# Swapping residues in a nanobody against a SPOR domain protein

The target is a SPOR domain-containing protein from a Peptococcaceae bacterium.

Target sequence: MADWINGPCFYVSCVDGDKFVLLAGPFRTHQEALDLVDKAAKLACKLDRKAAFYSFGTVKMADGHKQGILNKYLGV

Starting nanobody, numbered sequentially along the chain, as is the target: EVKLVESGGGLVQPGGSLRLSCAASGSISSFLIMGWYRQTPGKQRDLVADILSDGDTVYGDSVKGRFTISRDNTKNTVYLQMNSLKPEDTAVYYCYGFSFSEGEYWGQGTQVTVSS

Backbone model:
């Protein structure tokens, strides 16, 4: 049983070199993801001191079959 | 390569207690998130408890007040103290870990059975 968005969606993302992580999502709109970037980045930095060196932003995905790693800690 | 090693499952009577342990083995930084999920046949894995690297905890609603997650400050080890066990707590319990460098990891699962 998948708890997912079927079709294009948006996530808050985190990039460090070749590493790519979906932090929050899926969201149906870009604005929903964008509104959470700062909060997600702050939480990531609180949890891992090296996250201060990561790139945080948004990404559009073909589908939303994965849940963001920090969803339950961000209230999503 | 990181491996999560679980122990402590078993059979217990209602009202009893069990303590689960999970250690990350191998060469790795501390996990940002470690925790426990449980699964009954035909259902998705449900959160039991998480502990974050800053010490914050999150519990599933059905276990609040009965279960306590904790960690050993000297290693990547988490414990789940399960008190006042009910038949509804019967499930396979999986250790979970996440780090940015290694990604997500799951243990093999340990059966907990609460039966009179």
């Amino acid at each position: 049983m998948a708890d997912w968005i079927n079709g294009p969606c948006f996530y808050v993302s985190c990039v460090d070199g070749d590493k790519f992580v979906l932090l929050a999502g899926p969201f149906r709109t870009h604005q929903e993801a964008l509104d959470l970037v700062d909060k997600a980045a702050k939480l990531a930095c609180k949890l891992d001191r090296k996250a201060a060196f990561y790139s945080f932003g948004t990404v559009k995905m073909a589908d939303g079959h994965k849940q963001g790693i920090l969803n339950k800690y961000l209230g999503v | 390569e990181v491996k999560l090693v679980e122990s402590g499952g078993g059979l217990v009577q209602p009202g009893g207690s069990l303590r689960l342990s999970c250690a990350a083995s191998g060469s790795i930084s501390s996990f940002l998130i470690m925790g426990w999920y449980r699964q009954t046949p035909g259902k998705q894995r449900d959160l039991v408890a998480d502990i974050l690297s800053d010490g914050d905890t999150v519990y599933g609603d059905s276990v609040k007040g009965r279960f306590t997650i904790s960690r050993d400050n000297t290693k990547n080890t988490v414990y789940l103290q399960m008190n006042s066990l009910k038949p509804e707590d019967t499930a396979v319990y999986y250790c979970y870990g996440f780090s940015f460098s290694e990604g997500e990891y799951w243990g093999q699962g340990t059966q907990v059975t609460v039966s009179s």

All structures and outcomes here are computed predictions, not laboratory measurements.

## Trial 1: aspartate 50 to methionine, phenylalanine 100 to tyrosine

Q: Binder Asp50, in CDR2, forms a salt bridge with target Lys72 and hydrogen-bonds and packs with target Tyr73. Binder Phe100, in CDR3, nestles among target Val21, Leu23, Ala44, Asp48 and Tyr54. What do methionine and tyrosine do here?

A: The predicted loss is large, and the starting design remains the baseline. No reliable binding pose emerges. Losing the charge pair or adding a hydroxyl to a largely nonpolar pocket could be responsible.

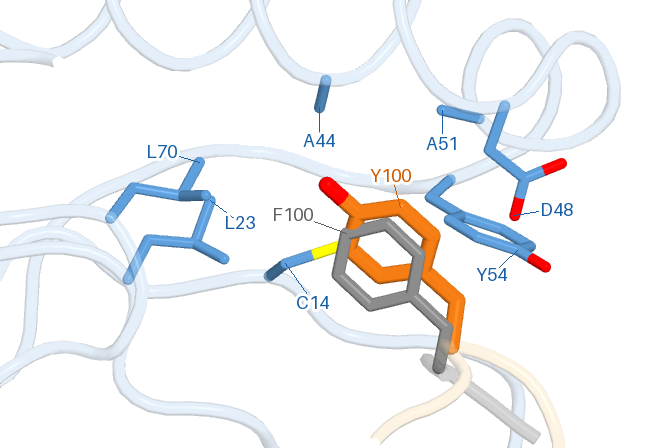
Binder phenylalanine 100 (gray) to tyrosine (orange), with target residues including Leu23, Ala44 and Tyr54 in blue. Only one of the repeated predictions is pictured each time, with dashes for its possible hydrogen bonds; the discussion ignores those that don't recur across predictions.

## Trial 2: leucine 32 to arginine, aspartate 50 to phenylalanine

Q: Binder Leu32, in CDR1, touches Leu47 on a target helix. What if it becomes arginine while binder Asp50, the partner of target Lys72 and Tyr73, becomes phenylalanine?

A: The pair is computed to be strongly unfavorable, and the binder's placement is uncertain. Both swaps plausibly mismatch their surroundings, putting a charge beside a leucine and a nonpolar ring beside a lysine.

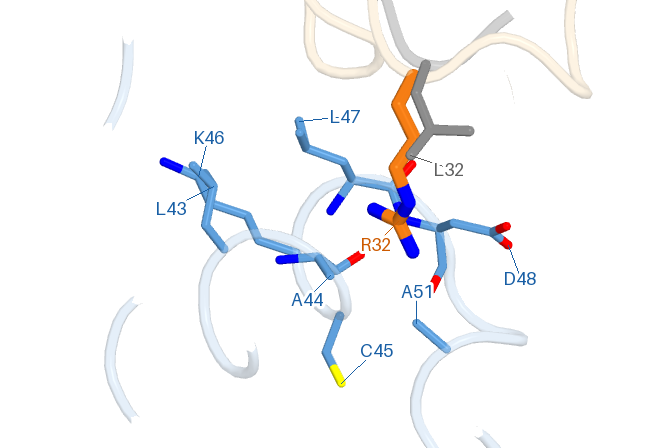
Binder leucine 32 to arginine, overlaid on the baseline pose near target Lys46, Leu47 and Asp48.

## Trial 3: phenylalanine 98 to isoleucine, phenylalanine 100 to tyrosine

Q: In the binder's CDR3, Phe98 rests on target Val21 and Ile69, and Phe100 occupies the pocket by target Ala44 and Tyr54. How do isoleucine and tyrosine compare?

A: They come out far behind in the prediction, with no dependable pose. Binder Asp50 is intact, which suggests that at least one of these rings matters in its own right.

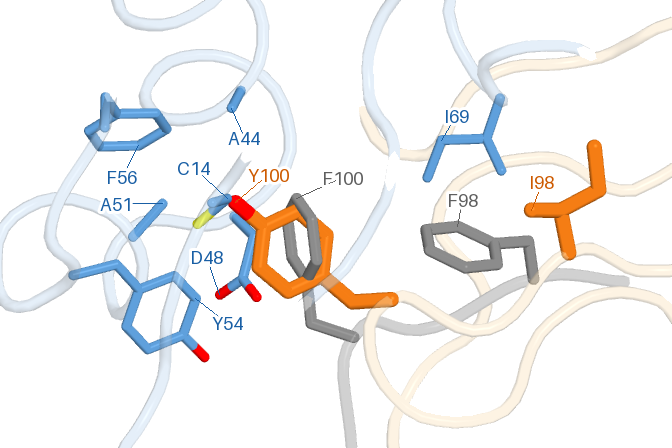
Binder phenylalanine 98 to isoleucine and phenylalanine 100 to tyrosine, with target Ala44, Tyr54 and Ile69.

## Trial 4: aspartate 50 to isoleucine, leucine 52 to tyrosine

Q: Binder Asp50 engages target Lys72 and Tyr73, while its CDR2 neighbor Leu52 spans target Leu47 and Tyr73. What follows from swapping in isoleucine and tyrosine?

A: Affinity is expected to fall sharply. The complex cannot be modelled with confidence, but isoleucine cannot form a salt bridge, and tyrosine may crowd the space that leucine fills.

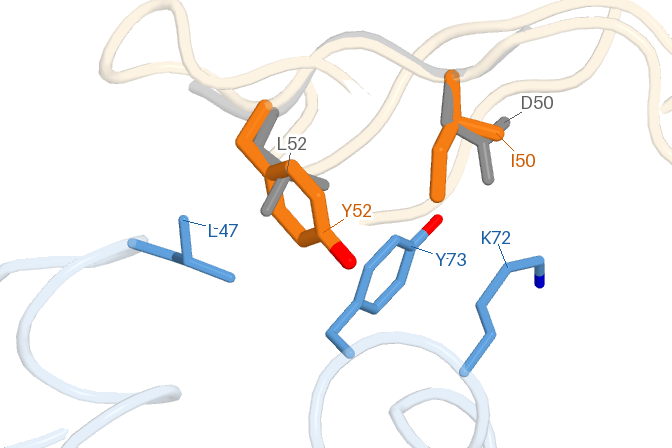
Binder aspartate 50 to isoleucine and leucine 52 to tyrosine, overlaid on the baseline pose beside target Leu47, Lys72 and Tyr73.

## Trial 5: aspartate 50 to valine, phenylalanine 100 to tryptophan

Q: Valine replaces binder Asp50 opposite target Lys72 and Tyr73, and tryptophan replaces binder Phe100 against target Ala44 and Tyr54. How does the design fare?

A: It is far inferior by the score and lacks a trustworthy pose. Valine removes the charge, and tryptophan may be too bulky for the pocket.

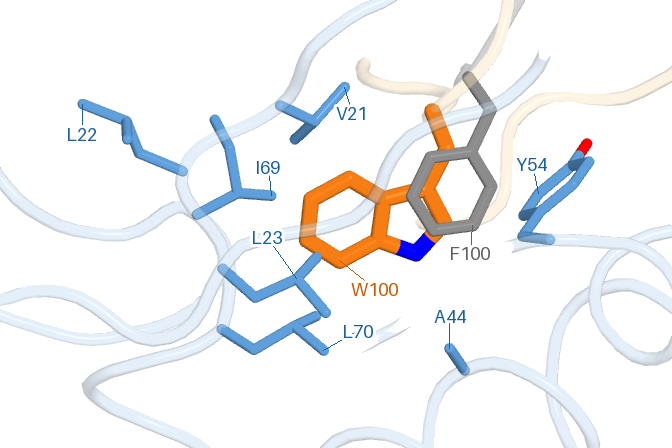
Binder phenylalanine 100 to tryptophan, overlaid on the baseline pose near target Val21, Leu23, Ala44 and Tyr54.

## Trial 6: serine 53 to arginine, phenylalanine 100 to proline

Q: Binder Ser53, in CDR2, hydrogen-bonds to the backbone of target Leu47. What if it becomes arginine while binder Phe100, in the pocket by target Tyr54, becomes proline?

A: A large predicted loss follows, with no credible arrangement of the partners. Proline removes the aromatic ring and may distort the loop, although arginine could also contribute.

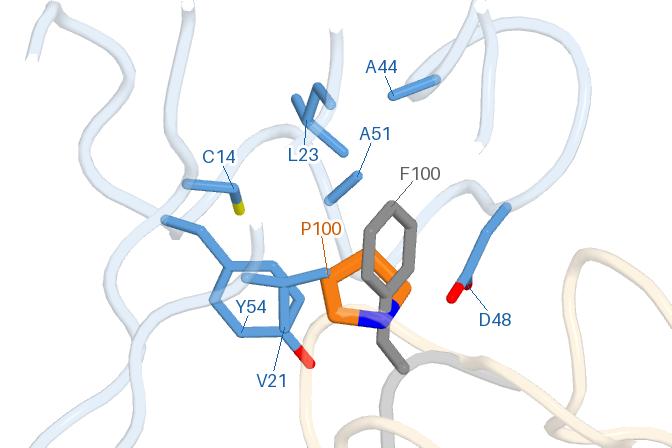
Binder phenylalanine 100 to proline, with target Val21, Leu23, Ala44 and Tyr54.

## Trial 7: aspartate 54 to isoleucine

Q: Binder Asp54, in CDR2, lies against target Lys46 and Leu47 and forms a salt bridge with that lysine. What does isoleucine do here?

A: The swap is expected to enhance affinity and enters the baseline. Binder Ile54 contacts target Leu47, and the salt bridges from binder positions 54 and 56 to target Lys46 disappear. Binder Asp50, Asp56 and Val58 gain contacts with target Lys72 or Tyr73, while binder Ile33 and Tyr37 lose theirs. Nonpolar packing against target Leu47, with this resettling, apparently outweighs the charge pairs, which often contribute little when exposed to water.

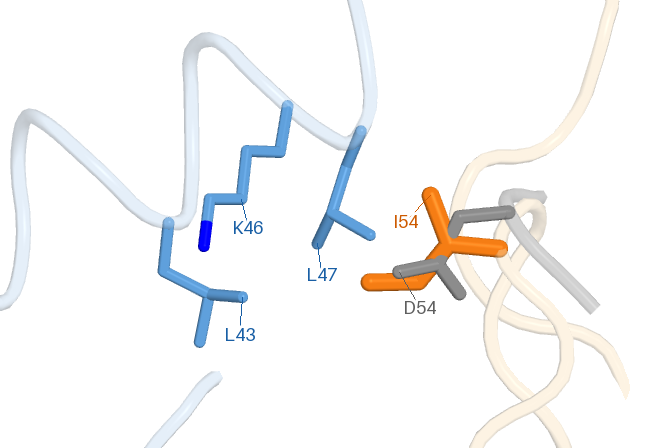
Binder aspartate 54 to isoleucine, with target Leu43, Lys46 and Leu47.

## Trial 8: leucine 32 to alanine, phenylalanine 98 to tryptophan

Q: Binder Leu32 touches target Leu47, and binder Phe98 touches target Val21 and Ile69. What if the first shrinks to alanine and the second grows to tryptophan?

A: The pair comes out ahead in the prediction, and both swaps carry forward. Each keeps its partners, although binder Phe100 loses target Val21 and Leu23, and binder Glu104 loses target Ile69. Tryptophan's broader ring may cover its nonpolar patch more fully, but neither swap can be credited alone.

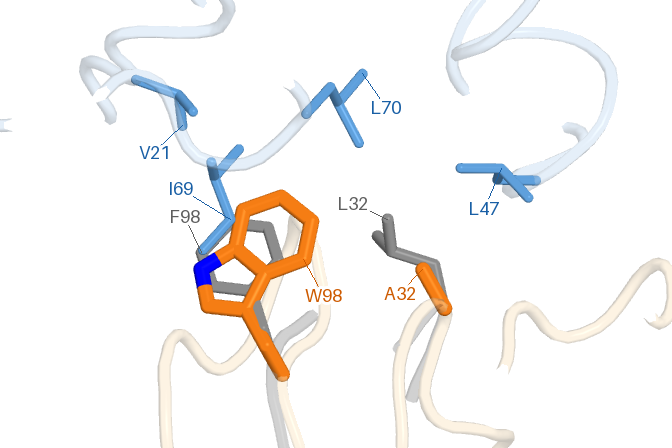
Binder leucine 32 to alanine and phenylalanine 98 to tryptophan, with target Val21, Leu47 and Ile69.

## Trial 9: alanine 32 to methionine, valine 58 to asparagine

Q: Binder Ala32 meets target Leu47, and binder Val58, in CDR2, leans on target Lys72 and Tyr73. How do methionine and asparagine compare?

A: They are computed to be unfavorable, so the baseline stands. Both keep those partners, and methionine also reaches target Asp48, but binder Ile51 loses a backbone hydrogen bond to target Tyr73. That loss, or polar asparagine against the target's ring, may explain the result.

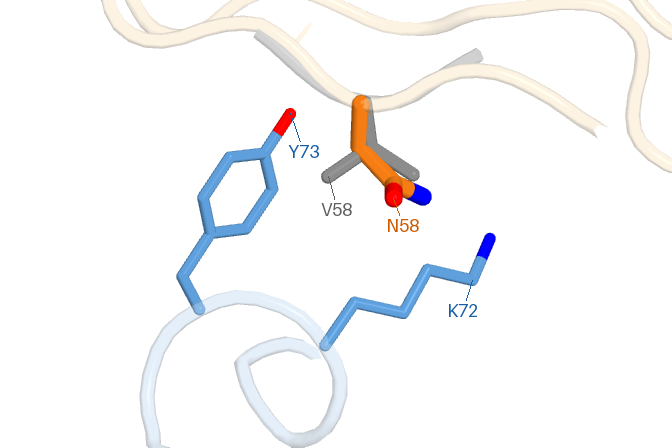
Binder valine 58 to asparagine, with target Lys72 and Tyr73.

## Trial 10: isoleucine 33 to serine, tyrosine 96 to serine

Q: Binder Ile33, in CDR1, now rests on target Ile69, which binder Tyr96 in CDR3 only grazes. What happens when both become serine?

A: The result is a predicted loss, and neither swap is kept. The serines make no lasting target contact. Binder Asp50 touches target Lys72 but loses its salt bridge, and the binder's own framework Leu47 leaves that lysine. Removing bulk probably loosens the neighboring interface.

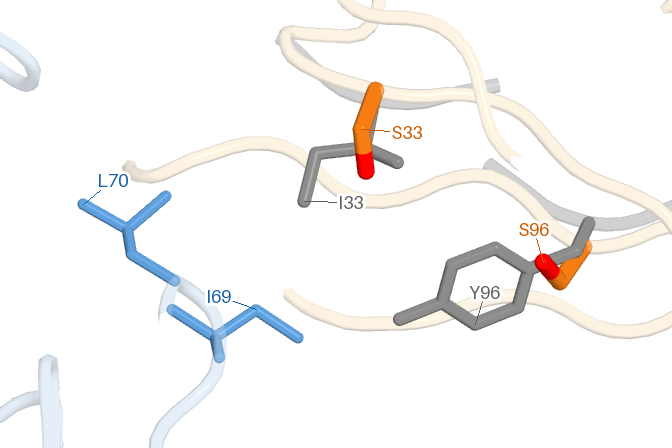
Binder isoleucine 33 to serine and tyrosine 96 to serine, with target Ile69 and Leu70.

## Trial 11: serine 101 to asparagine

Q: Binder Ser101, in CDR3, makes a backbone hydrogen bond to target Lys19. What does asparagine change?

A: The prediction is essentially level, and serine stays. Asparagine loses the bond and merely brushes target Lys19, Asp48, Lys50 and Tyr54, suggesting that this position contributes little.

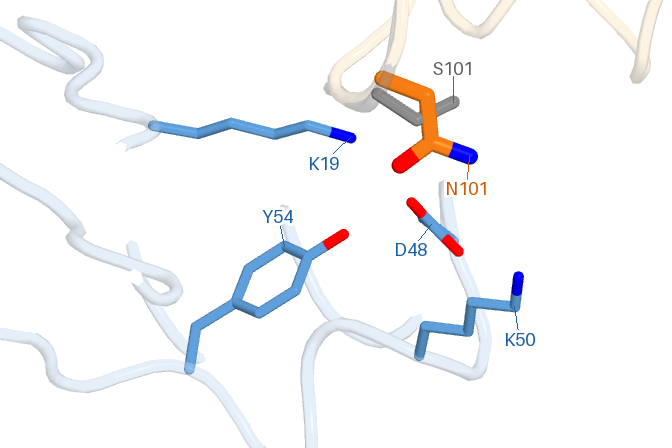
Binder serine 101 to asparagine, with target Lys19, Asp48, Lys50 and Tyr54.

## Trial 12: serine 53 to isoleucine, glutamate 102 to aspartate

Q: Binder Ser53 now only skims target Leu47, and binder Glu102, in CDR3, has no consistent target partner. What do isoleucine and aspartate bring?

A: They bring a predicted gain, and both join the baseline. Binder Ile53 settles against target Leu47, while binder Asp102 remains unengaged. Added nonpolar packing is a plausible cause, although the swaps are not tested separately.

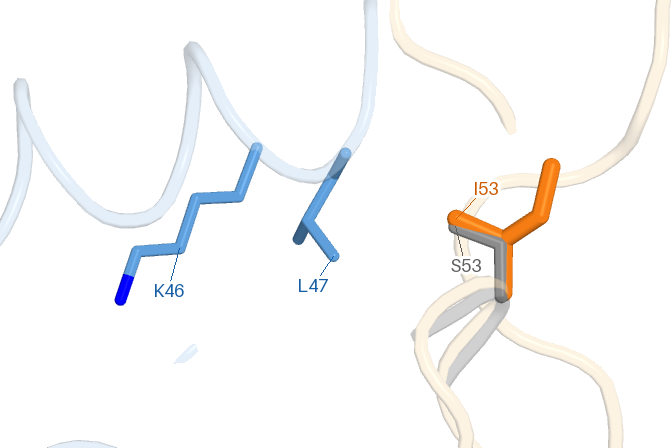
Binder serine 53 to isoleucine, with target Lys46 and Leu47.

## Trial 13: aspartate 56 to methionine, phenylalanine 100 to alanine

Q: Binder Asp56, in CDR2, touches target Tyr73, and binder Phe100 now sits among target Cys14, Ala44, Leu47, Asp48 and Tyr54. What if they become methionine and alanine?

A: The swaps are expected to reduce affinity greatly and are dropped. No convincing pose remains. Alanine probably leaves the pocket empty, though methionine's share is unknown.

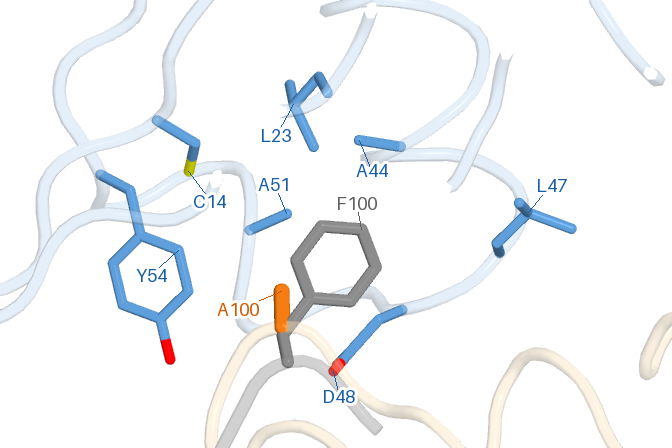
Binder phenylalanine 100 to alanine, with target Cys14, Ala44, Leu47 and Tyr54.

## Trial 14: isoleucine 53 to asparagine

Q: Binder Ile53 lies against target Leu47. How does asparagine, polar but similar in size, fare there?

A: The two are about equal by the score, and isoleucine stays. Asparagine still touches target Leu47 and also hydrogen-bonds to its backbone, perhaps offsetting the lost nonpolar surface.

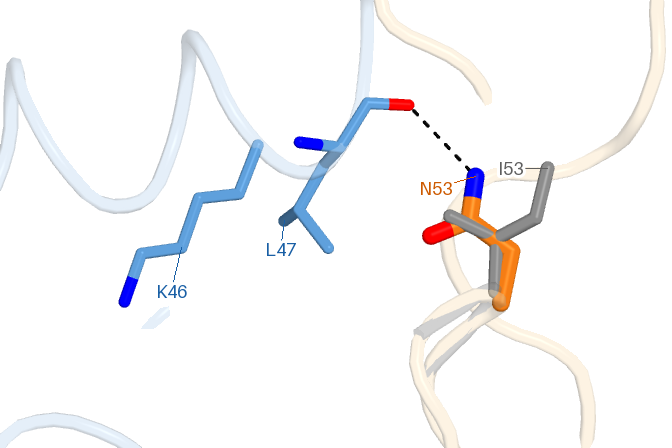
Binder isoleucine 53 to asparagine, with target Lys46 and Leu47.

## Trial 15: phenylalanine 100 to methionine

Q: Binder Phe100 contacts target Cys14, Ala44, Leu47, Asp48 and Tyr54. What happens with methionine as the only swap?

A: It comes out behind in the prediction, so phenylalanine stays. Methionine retains target Cys14, Ala44 and Tyr54 but misses Leu47 and Asp48. A slim, flexible chain seems to fill this pocket less well than a flat, rigid ring.

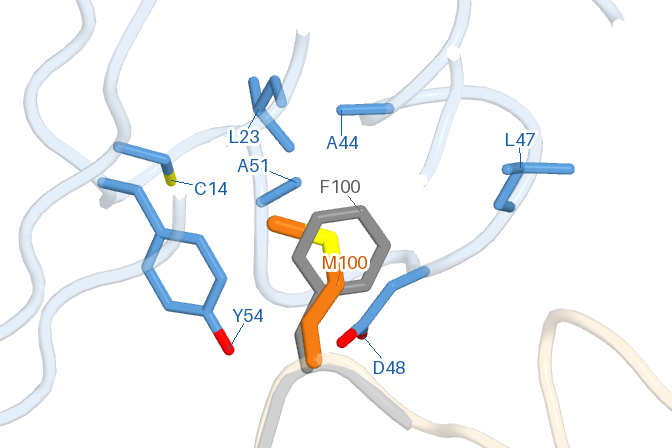
Binder phenylalanine 100 to methionine, with target Cys14, Ala44, Leu47, Asp48 and Tyr54.

## Trial 16: isoleucine 51 to valine

Q: Binder Ile51, in CDR2, makes a backbone hydrogen bond to target Tyr73. What does shortening it to valine do?

A: The swap is computed to be neutral, leaving the baseline unchanged. The bond persists, presumably because it does not depend on the missing methyl group.

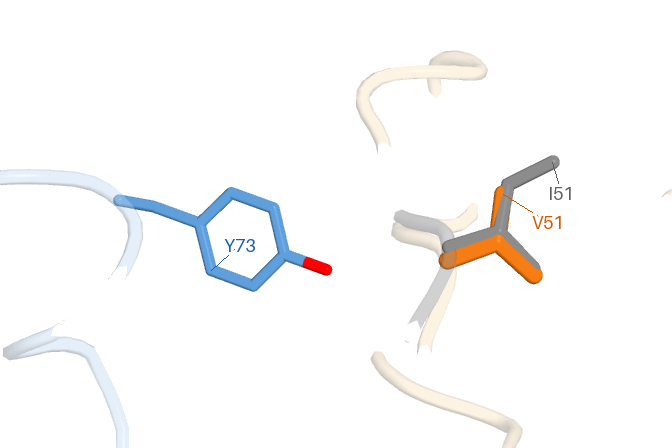
Binder isoleucine 51 to valine, with target Tyr73.

## Trial 17: isoleucine 33 to tyrosine, tryptophan 98 to tyrosine

Q: Binder Ile33 touches target Ile69, and binder Trp98 covers target Val21 and Ile69. What if both become tyrosine?

A: The predicted loss is large, and neither is kept. Binder Tyr33 contacts target Ile69 and Lys72 and hydrogen-bonds to the Ile69 backbone, but binder Tyr98 misses target Val21. Despite new contacts elsewhere, binder Leu47 and Val58 leave target Lys72, and binder Asp56 leaves target Tyr73. Extra bulk at 33 may displace these neighbors, while the smaller ring at 98 covers less.

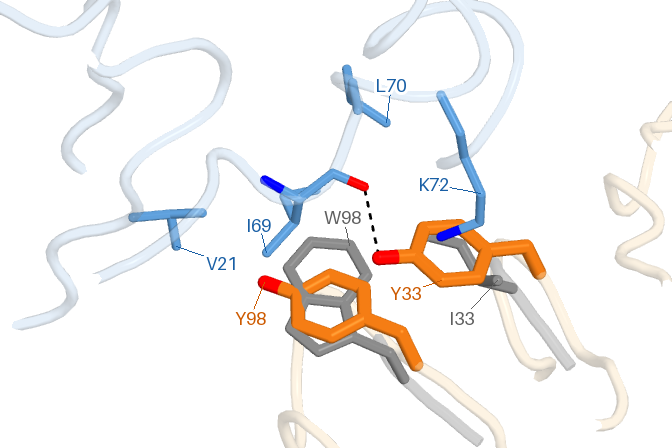
Binder isoleucine 33 to tyrosine and tryptophan 98 to tyrosine, with target Val21, Ile69 and Lys72.

## The resulting design

The best design comes from trial 12 and is far superior to the start by the score. It carries leucine 32 to alanine, serine 53 to isoleucine, aspartate 54 to isoleucine, phenylalanine 98 to tryptophan and glutamate 102 to aspartate, and its interface is confidently predicted.

Final sequence: EVKLVESGGGLVQPGGSLRLSCAASGSISSFAIMGWYRQTPGKQRDLVADILIIGDTVYGDSVKGRFTISRDNTKNTVYLQMNSLKPEDTAVYYCYGWSFSDGEYWGQGTQVTVSS

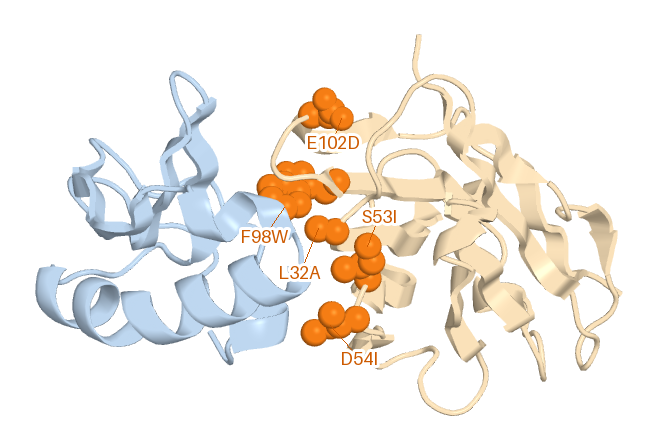
The whole final complex, with the target pale blue, the binder pale orange and side chains that differ from the start as orange spheres.

## What this target wants from a binder

In CDR3, the predictions favor phenylalanine at binder position 100, filling the pocket by target Cys14, Ala44 and Tyr54. They also favor tryptophan at 98, over target Val21 and Ile69, in combination with alanine at 32.

In CDR2, they favor nonpolar cover for target Leu47 from binder Leu52, Ile53 and Ile54, with asparagine serving about as well at 53. Salt bridges to target Lys46 appear dispensable, whereas the one from binder Asp50 to target Lys72 appears worth keeping. Around it, binder Ile33 and Val58 supply medium-sized nonpolar contacts. Binder positions 51 and 101 tolerate the modest swaps tried.

The predictions argue against replacing binder Phe100. On the evidence of paired swaps only, they also discourage nonpolar residues at 50, serine or tyrosine at 33, asparagine at 58, and isoleucine or tyrosine at 98.